Mutations in a minibinder against the tail terminator

The target is the tail terminator: MSIVVPADVELFLTKYLRQTLLMNNLTVQVSNKEPGNLRLPLQRPLVVVRDDGGGQQSRLTFAHRVGVNVLAGSKRSDYDANRLARIVYGILTDDDIVEADASPIVAFYREGCVPPTPVLESLDVARRYMTVEYLTVGEF

The starting binder is: SKAAKALDAFGKSITRTIKKFHRSLYFKLHYNSGESVASLLRKFDEFEEKMLAAMELYQKLKRAL

Modelled complex:
Amino acid sequence: MSIVVPADVELFLTKYLRQTLLMNNLTVQVSNKEPGNLRLPLQRPLVVVRDDGGGQQSRLTFAHRVGVNVLAGSKRSDYDANRLARIVYGILTDDDIVEADASPIVAFYREGCVPPTPVLESLDVARRYMTVEYLTVGEF
Amino acid sequence: SKAAKALDAFGKSITRTIKKFHRSLYFKLHYNSGESVASLLRKFDEFEEKMLAAMELYQKLKRAL
């Protein structure tokens, strides 16, 4: 009997985002962990991916709600954060992600996908938050 | 190494088959395919049984390598 484990969606998405952003000439930091002490101003924009989980949908498939933060610029200069966040959302909701190498993603739960919006930030950096929700196939 | 590459391709084909099935099921559920919900659930269950059997075969072959 073979076990089926939830996919490592944070690992896949951070790799996929780094590669895809680089192909679009955007040099950004992509991580699944936000530093406790940000050094401001940021040398490069930061994208942070967090798998918030979801329900197991079947013996083979899992739902994943993914929160993504984009940090760039400053509170007074938020153009870069807004632009990058919109691009990141486009990448994460494009059907190409389903066909990407080693992708566990089967489908989107569009009702769980929320385009980026500004969020409160105590530090002098612009922050945008978005949510995407996927159905994934487990690893075996 | 040829056996290892063939095994890797087999594992990837299982995942690809799962993706294709779910795409087809999604269209049927959301675009009024004419099939009942009960029929689609039966097809889903039968498919998952087949995929679990394929995964078991994959693991047996992997251990033998």
């Amino acid at each position: 009997m073979s076990i089926v484990v939830p996919a490592d969606v944070e690992l896949f998405l951070t790799k996929y985002l780094r590669q895809t952003l680089l192909m679009n000439n955007l040099t950004v930091q992509v991580s699944n962990k936000e530093p406790g002490n940000l050094r401001l101003p940021l040398q490069r924009p930061l994208v942070v991916v967090r798998d918030d989980g979801g329900g197991q949908q079947s013996r083979l498939t899992f739902a994943h709600r993914v929160g993504v933060n984009v940090l760039a610029g400053s509170k007074r200069s938020d153009y870069d954060a807004n632009r990058l966040a919109r691009i990141v959302y486009g990448i994460l909701t494009d059907d190409d992600i389903v066909e990407a190498d080693a992708s566990p993603i089967v489908a989107f739960y569009r009702e769980g996908c929320v385009p980026p919006t500004p969020v409160l930030e105590s530090l002098d950096v612009a922050r945008r938050y978005m949510t995407v929700e996927y159905l994934t196939v487990g690893e075996f | 190494s040829k056996a290892a590459k063939a095994l890797d391709a087999f594992g990837k084909s299982i995942t690809r088959t799962i993706k294709k099935f779910h795409r087809s099921l999604y269209f049927k559920l959301h675009y009024n395919s004419g099939e009942s919900v009960a029929s689609l659930l039966r097809k889903f269950d039968e498919f998952e049984e087949k995929m679990l059997a394929a995964m078991e075969l994959y693991q047996k072959l992997k251990r033998a390598l």

All structures and binding outcomes here are computed predictions, and none has been measured.

Q: Does mutating the binder's histidine 22 to glutamine and glutamate 48 to isoleucine leave predicted binding better or worse?

A: Worse. His22, on the binder's first helix, rests against the target's Thr61, Val106 and Leu135. Glu48, on the second, hydrogen-bonds to target Ser58 and touches Leu60. Neither replacement can be placed reliably, so the contacts cannot show which is responsible. The starting binder remains the parent sequence, which changes only when a design outranks it.

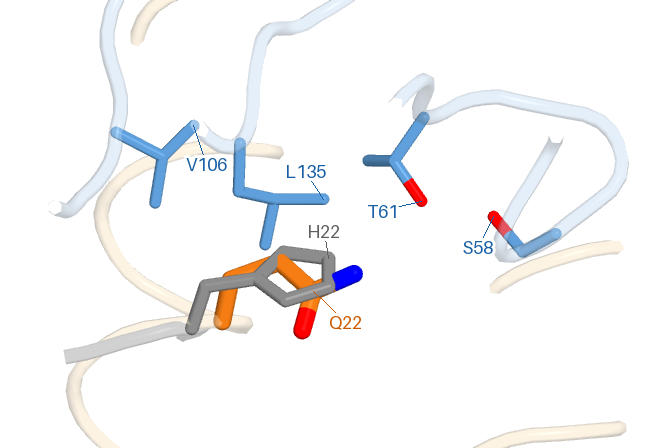
Histidine 22 to glutamine, with the old side chain in gray, the new in orange, and target Ser58, Thr61, Val106 and Leu135 in blue. Dashes in these pictures mark polar contacts in a single prediction; a bond that most other predictions lack is treated as absent in the text.

Q: True or false: with tyrosine 26 to phenylalanine, the binder is predicted to bind less well than the parent sequence.

A: False; it is predicted to bind better. Tyr26, on the first helix, has no stable contact, whereas Phe26 settles against target Ala107, Tyr109 and Leu135. Removing the hydroxyl probably lets the ring fit this largely nonpolar patch. Binder Lys19 and Arg23 also gain contacts, though His22 leaves target Val106. The mutation is carried forward.

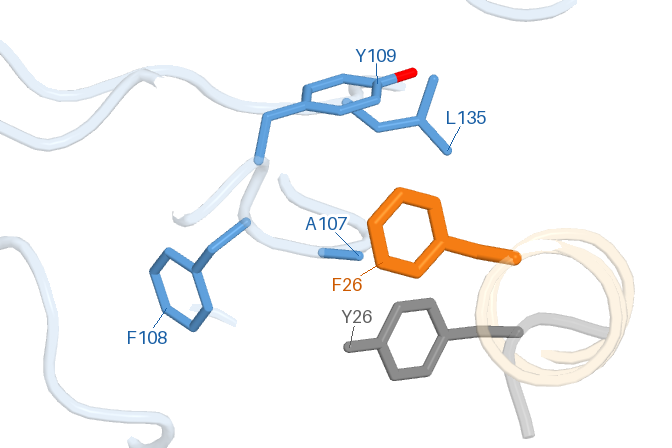
Tyrosine 26 to phenylalanine, beside target Ala107, Phe108, Tyr109 and Leu135.

Q: Is lysine 19 to leucine predicted to be beneficial, detrimental or neutral?

A: Strongly detrimental. From the binder's first helix, Lys19 hydrogen-bonds to the backbone of target Val98, Ser103 and Ile105 while lying against Val106 and Val137. Leucine has no amino group to offer backbone oxygens, which likely explains the drop, although its own position is uncertain. Lys19 stays.

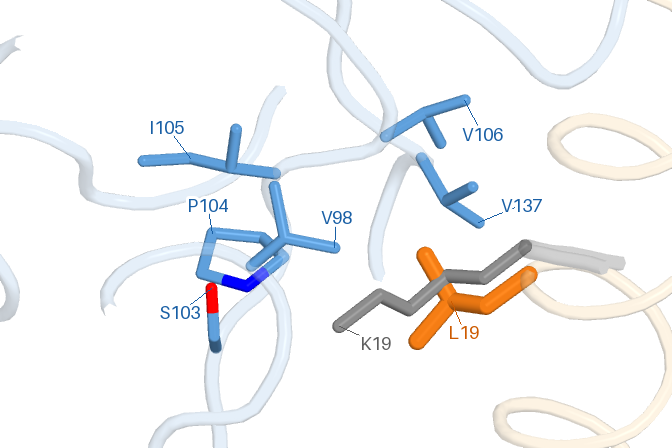
Lysine 19 to leucine, among target Val98, Ser103, Ile105, Val106 and Val137.

Q: Suppose the binder's methionine 55 is mutated to isoleucine. Would that be an upgrade for predicted binding?

A: Yes, an upgrade. Met55, on the second helix, touches target Val4, Leu60 and Phe140, and its backbone hydrogen-bonds to Ser2. Ile55 gives up that bond and Leu60, sitting against Ser2, Val4 and Phe140, while binder Gln59 gains a hydrogen bond to the backbone of target Ile3. The shorter, branched side chain may seat the target's N-terminus better, even though binder Phe26 loses target Leu135. Ile55 joins the parent sequence.

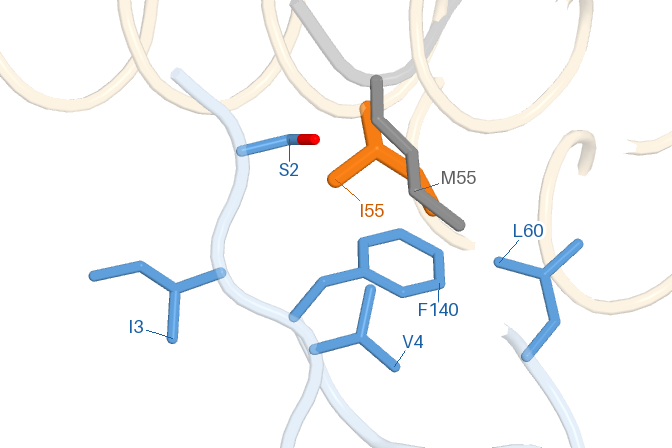
Methionine 55 to isoleucine, with target Ser2, Ile3, Val4, Leu60 and Phe140.

Q: In what direction, if any, would phenylalanine 26 to isoleucine move predicted binding?

A: Downward. In the parent sequence, Phe26 lies across target Ala107, Phe108 and Tyr109, but Ile26 only grazes Ala107 and Leu135. Being hydrophobic is apparently not enough here without the reach and flat face of a ring. Phe26 is kept.

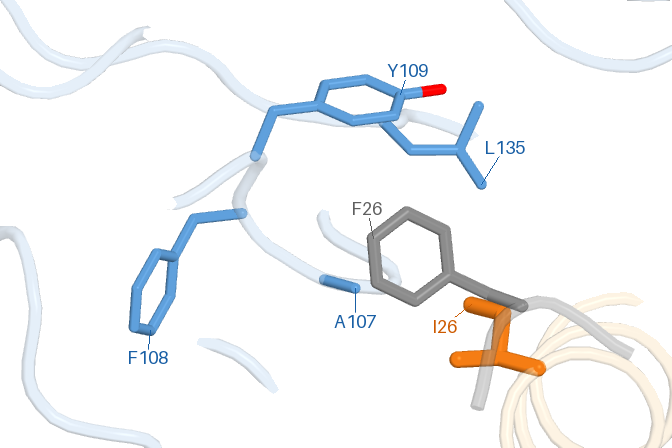
Phenylalanine 26 to isoleucine, near target Ala107, Phe108, Tyr109 and Leu135.

Q: Does phenylalanine 26 to tryptophan improve modelled binding, or is it a liability?

A: It's a liability. Of the target residues under the binder's Phe26, tryptophan keeps Ala107 and loses Phe108 and Tyr109. The larger ring system may be too bulky to lie the same way, so its extra surface goes unused. The parent sequence stands.

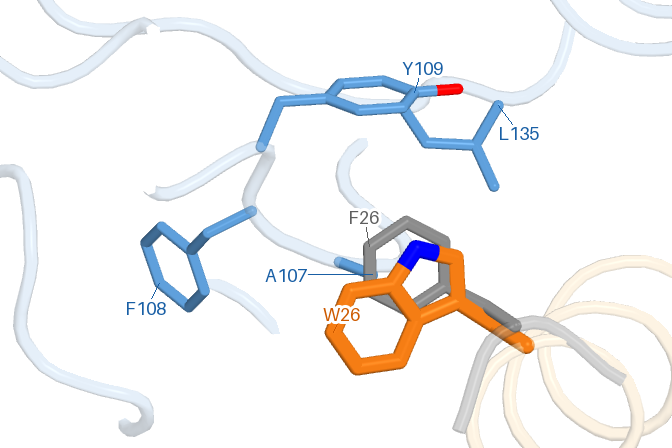
Phenylalanine 26 to tryptophan, with target Ala107, Phe108, Tyr109 and Leu135.

Q: Do threonine 15 to histidine and glutamate 56 to aspartate together leave predicted binding better or worse?

A: Neither; it looks about equal. On the binder's first helix, His15 rests on target Val137 and Phe140, which Thr15 only brushes. On the second, Asp56 preserves glutamate's contacts with target Met1 and adds a hydrogen bond from its backbone to Ser2. Binder Lys19 loses target Val106, perhaps offsetting the gains. Neither mutation is kept.

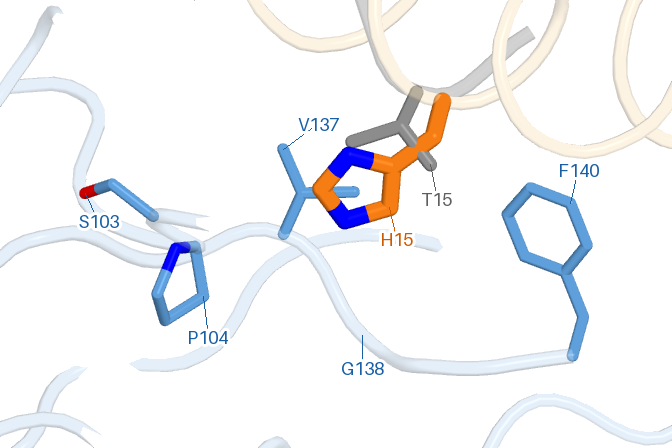
Threonine 15 to histidine, beside target Ser103, Pro104, Val137 and Phe140.

Q: True or false: with glutamate 48 to arginine, the binder is expected to bind less well than the parent sequence.

A: True, and by a wide margin. Glu48 hydrogen-bonds to target Ser58 and the backbone of Arg59, and touches Leu60. Arg48 retains only the Leu60 contact, and binder Glu49 loses its salt bridge to target Arg59. This loop probably needs a hydrogen-bond acceptor, and a positive charge beside its arginine may be repelled. Glu48 stays.

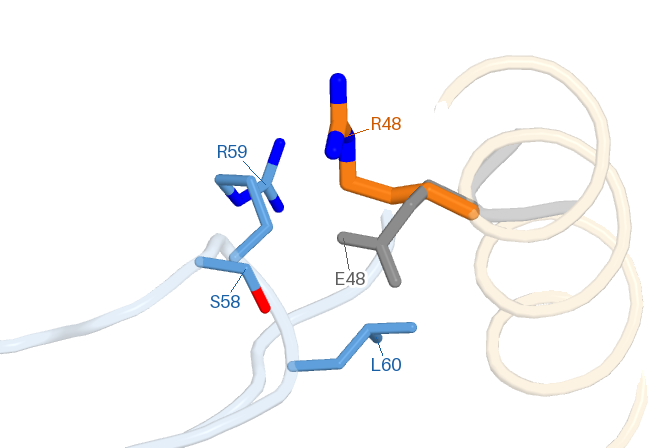
Glutamate 48 to arginine, next to target Ser58, Arg59 and Leu60.

Q: Which label fits the predicted effect of glutamate 49 to asparagine with glutamate 56 to aspartate: beneficial, detrimental or neutral?

A: Neutral. Both sit on the binder's second helix. Asn49 replaces a salt bridge to target Arg59 with a hydrogen bond, and Asp56 holds target Met1 much as glutamate does. Each seems an adequate polar substitute, but neither is carried forward.

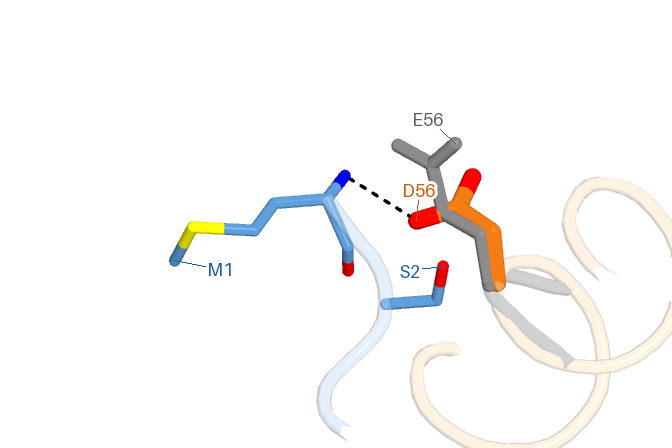
Glutamate 56 to aspartate, beside target Met1 and Ser2.

Q: Suppose the binder's lysine 60 is mutated to glutamate. Would that upgrade predicted binding?

A: No, more of a wash. Neither side chain at this second-helix position makes lasting contact with the target, which is probably why even a charge reversal matters so little. The parent sequence is unchanged.

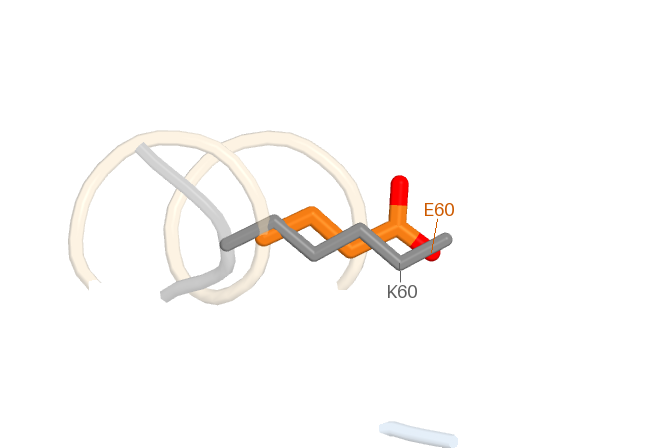
Lysine 60 to glutamate, with no target residue near enough to be drawn.

Q: Which way, if any, would threonine 15 to phenylalanine move computed binding?

A: Neither way; it stays about level. Thr15 skims target Val137 and Phe140, while Phe15 covers both and reaches Ser103 and Pro104. As in the histidine design, binder Lys19 loses target Val106, so a larger residue here may just trade one contact for another. Thr15 remains.

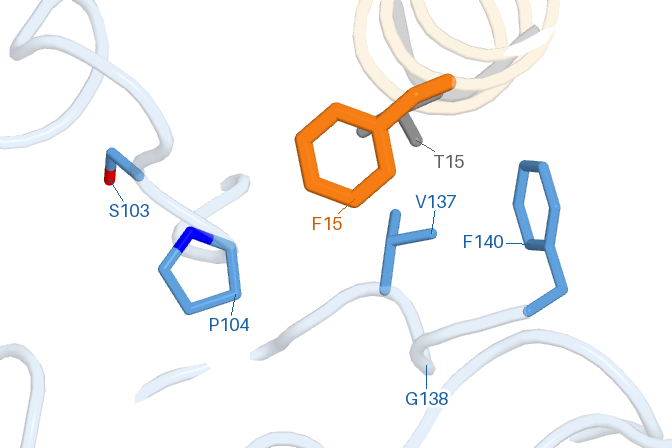
Threonine 15 to phenylalanine, near target Ser103, Pro104, Val137 and Phe140.

Q: Does phenylalanine 26 to tyrosine improve predicted binding, or is it a liability?

A: It's a serious liability. Where binder Phe26 spans target Ala107, Phe108 and Tyr109, Tyr26 makes only glancing contact with Phe108. The side chains differ by just a hydroxyl, which suggests that the patch has no room or no hydrogen-bond partner for it. Phe26 is retained.

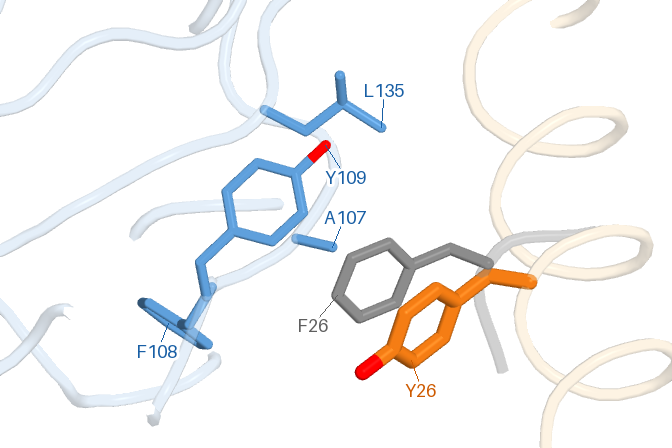
Phenylalanine 26 to tyrosine, alongside target Ala107, Phe108, Tyr109 and Leu135.

Q: With phenylalanine 44 to arginine and glutamate 49 to aspartate, is predicted binding better or worse than for the parent sequence?

A: Better. On the binder's second helix, Arg44 lies against target Ser58, which Phe44 hardly reaches, and Asp49 keeps the salt bridge to target Arg59. Binder Asp45 and Glu48 gain contacts with that arginine, and binder Phe26 regains target Leu135. A long polar side chain and a shorter acid may fit the loop more closely, but their effects cannot be separated. Both are carried forward.

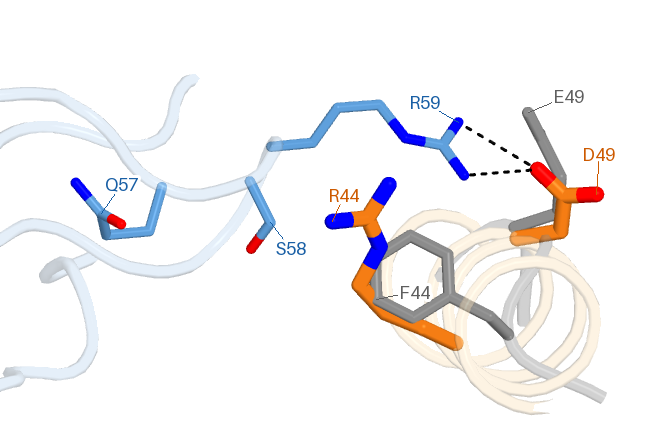
Phenylalanine 44 to arginine and glutamate 49 to aspartate, with target Gln57, Ser58 and Arg59.

Q: True or false: with glutamate 48 to leucine and lysine 62 to alanine, modelled binding falls below that of the parent sequence.

A: True, it falls far below. Leu48 still touches target Leu60 but cannot make glutamate's hydrogen bonds to Ser58 and Arg59, or its salt bridge to Arg59. Binder position 62, farther along the second helix, has no stable contact either way. The loss of Glu48 is thus the likelier cause, though this design does not isolate it. Both mutations are dropped.

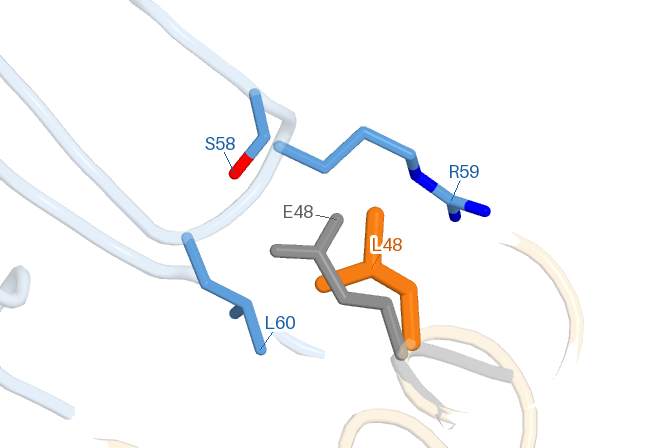
Glutamate 48 to leucine, beside target Ser58, Arg59 and Leu60.

Q: Is tyrosine 31 to serine expected to be beneficial, detrimental or neutral?

A: Neutral. Tyr31, on the binder's first helix, only brushes target Arg110, and Ser31 has no steady partner. Binder Phe26 loses target Phe108 at no evident cost. Position 31 seems peripheral, and the parent sequence keeps its tyrosine.

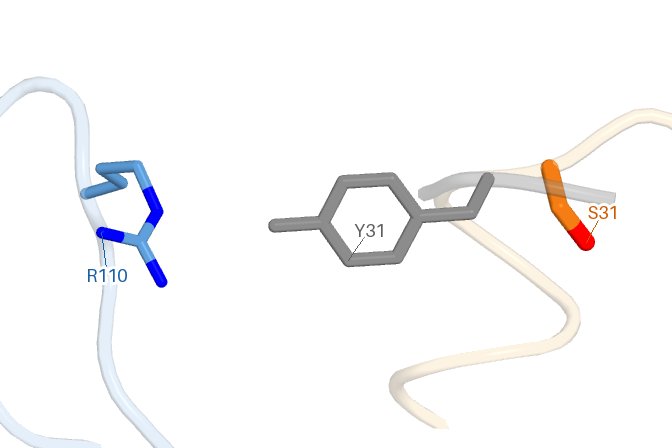
Tyrosine 31 to serine, near target Arg110.

Q: Suppose a design combines arginine 44 to histidine with isoleucine 55 to arginine. Would that be an upgrade for predicted binding?

A: No, a steep downgrade. His44 has little of arginine's contact with target Ser58. Arg55 keeps target Ser2 and Phe140 and adds a hydrogen bond to the Ile3 backbone, but binder Glu56 lets go of target Met1. A long, charged residue may disturb this mostly nonpolar site, though either mutation could be to blame. Neither is kept.

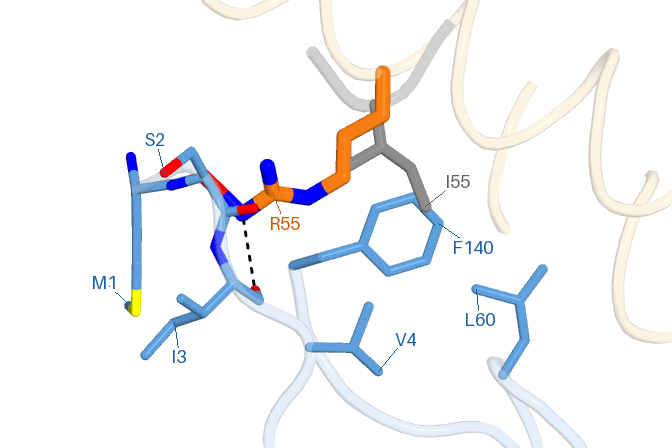
Isoleucine 55 to arginine, among target Met1, Ser2, Ile3 and Phe140.

Q: In what direction, if any, would glutamate 48 to isoleucine alone move predicted binding?

A: Sharply downward. Ile48 keeps contact with target Leu60 but loses the polar bonds to Ser58 and Arg59, and binder Asp45 and Asp49 also lose their bonds to that arginine. Arginine, leucine and isoleucine all reach Leu60 from here, so the carboxylate is probably what matters. The mutation is not adopted.

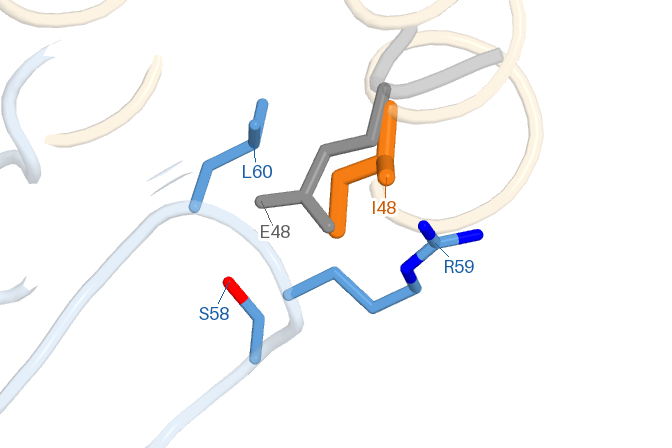
Glutamate 48 to isoleucine, with target Ser58, Arg59 and Leu60.

The best design overall combines tyrosine 26 to phenylalanine, phenylalanine 44 to arginine, glutamate 49 to aspartate and methionine 55 to isoleucine. It is predicted to bind far better than the starting binder, and its interface is modelled with confidence.

Its sequence is: SKAAKALDAFGKSITRTIKKFHRSLFFKLHYNSGESVASLLRKRDEFEDKMLAAIELYQKLKRAL

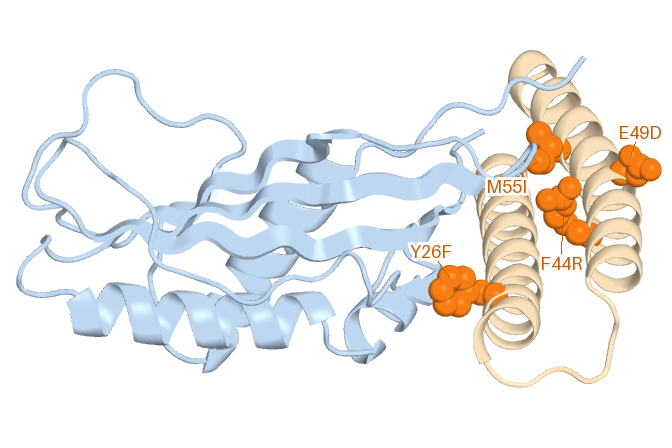
The whole final complex, with the target in pale blue, the binder in pale orange and the side chains that differ from the start as orange spheres.

Q: What does this target want from a binder?

A: On the first helix, the predictions favor lysine at position 19, bonding to the backbone of target Val98, Ser103 and Ile105, and phenylalanine at 26, lying across target Ala107 to Tyr109. On the second, they favor glutamate at 48 for target Ser58 and Arg59, with Arg44 and Asp49 as a pair alongside, and a compact hydrophobic isoleucine at 55 near target Ser2 and Phe140.

Around these, binder Ile14, Ile18, Met51, Leu52 and Tyr58 cover the nonpolar surface formed by target Leu60, Val137 and Phe140, and binder Arg23 pairs with target Asp95, though no mutation tests those positions.

The predictions argue against leucine at 19, against tyrosine, tryptophan or isoleucine at 26, against a hydrophobic or positive residue at 48, and against combining His44 with Arg55. The mutations tried at binder positions 15, 31, 56 and 60 leave predicted binding about the same, even where they add contacts.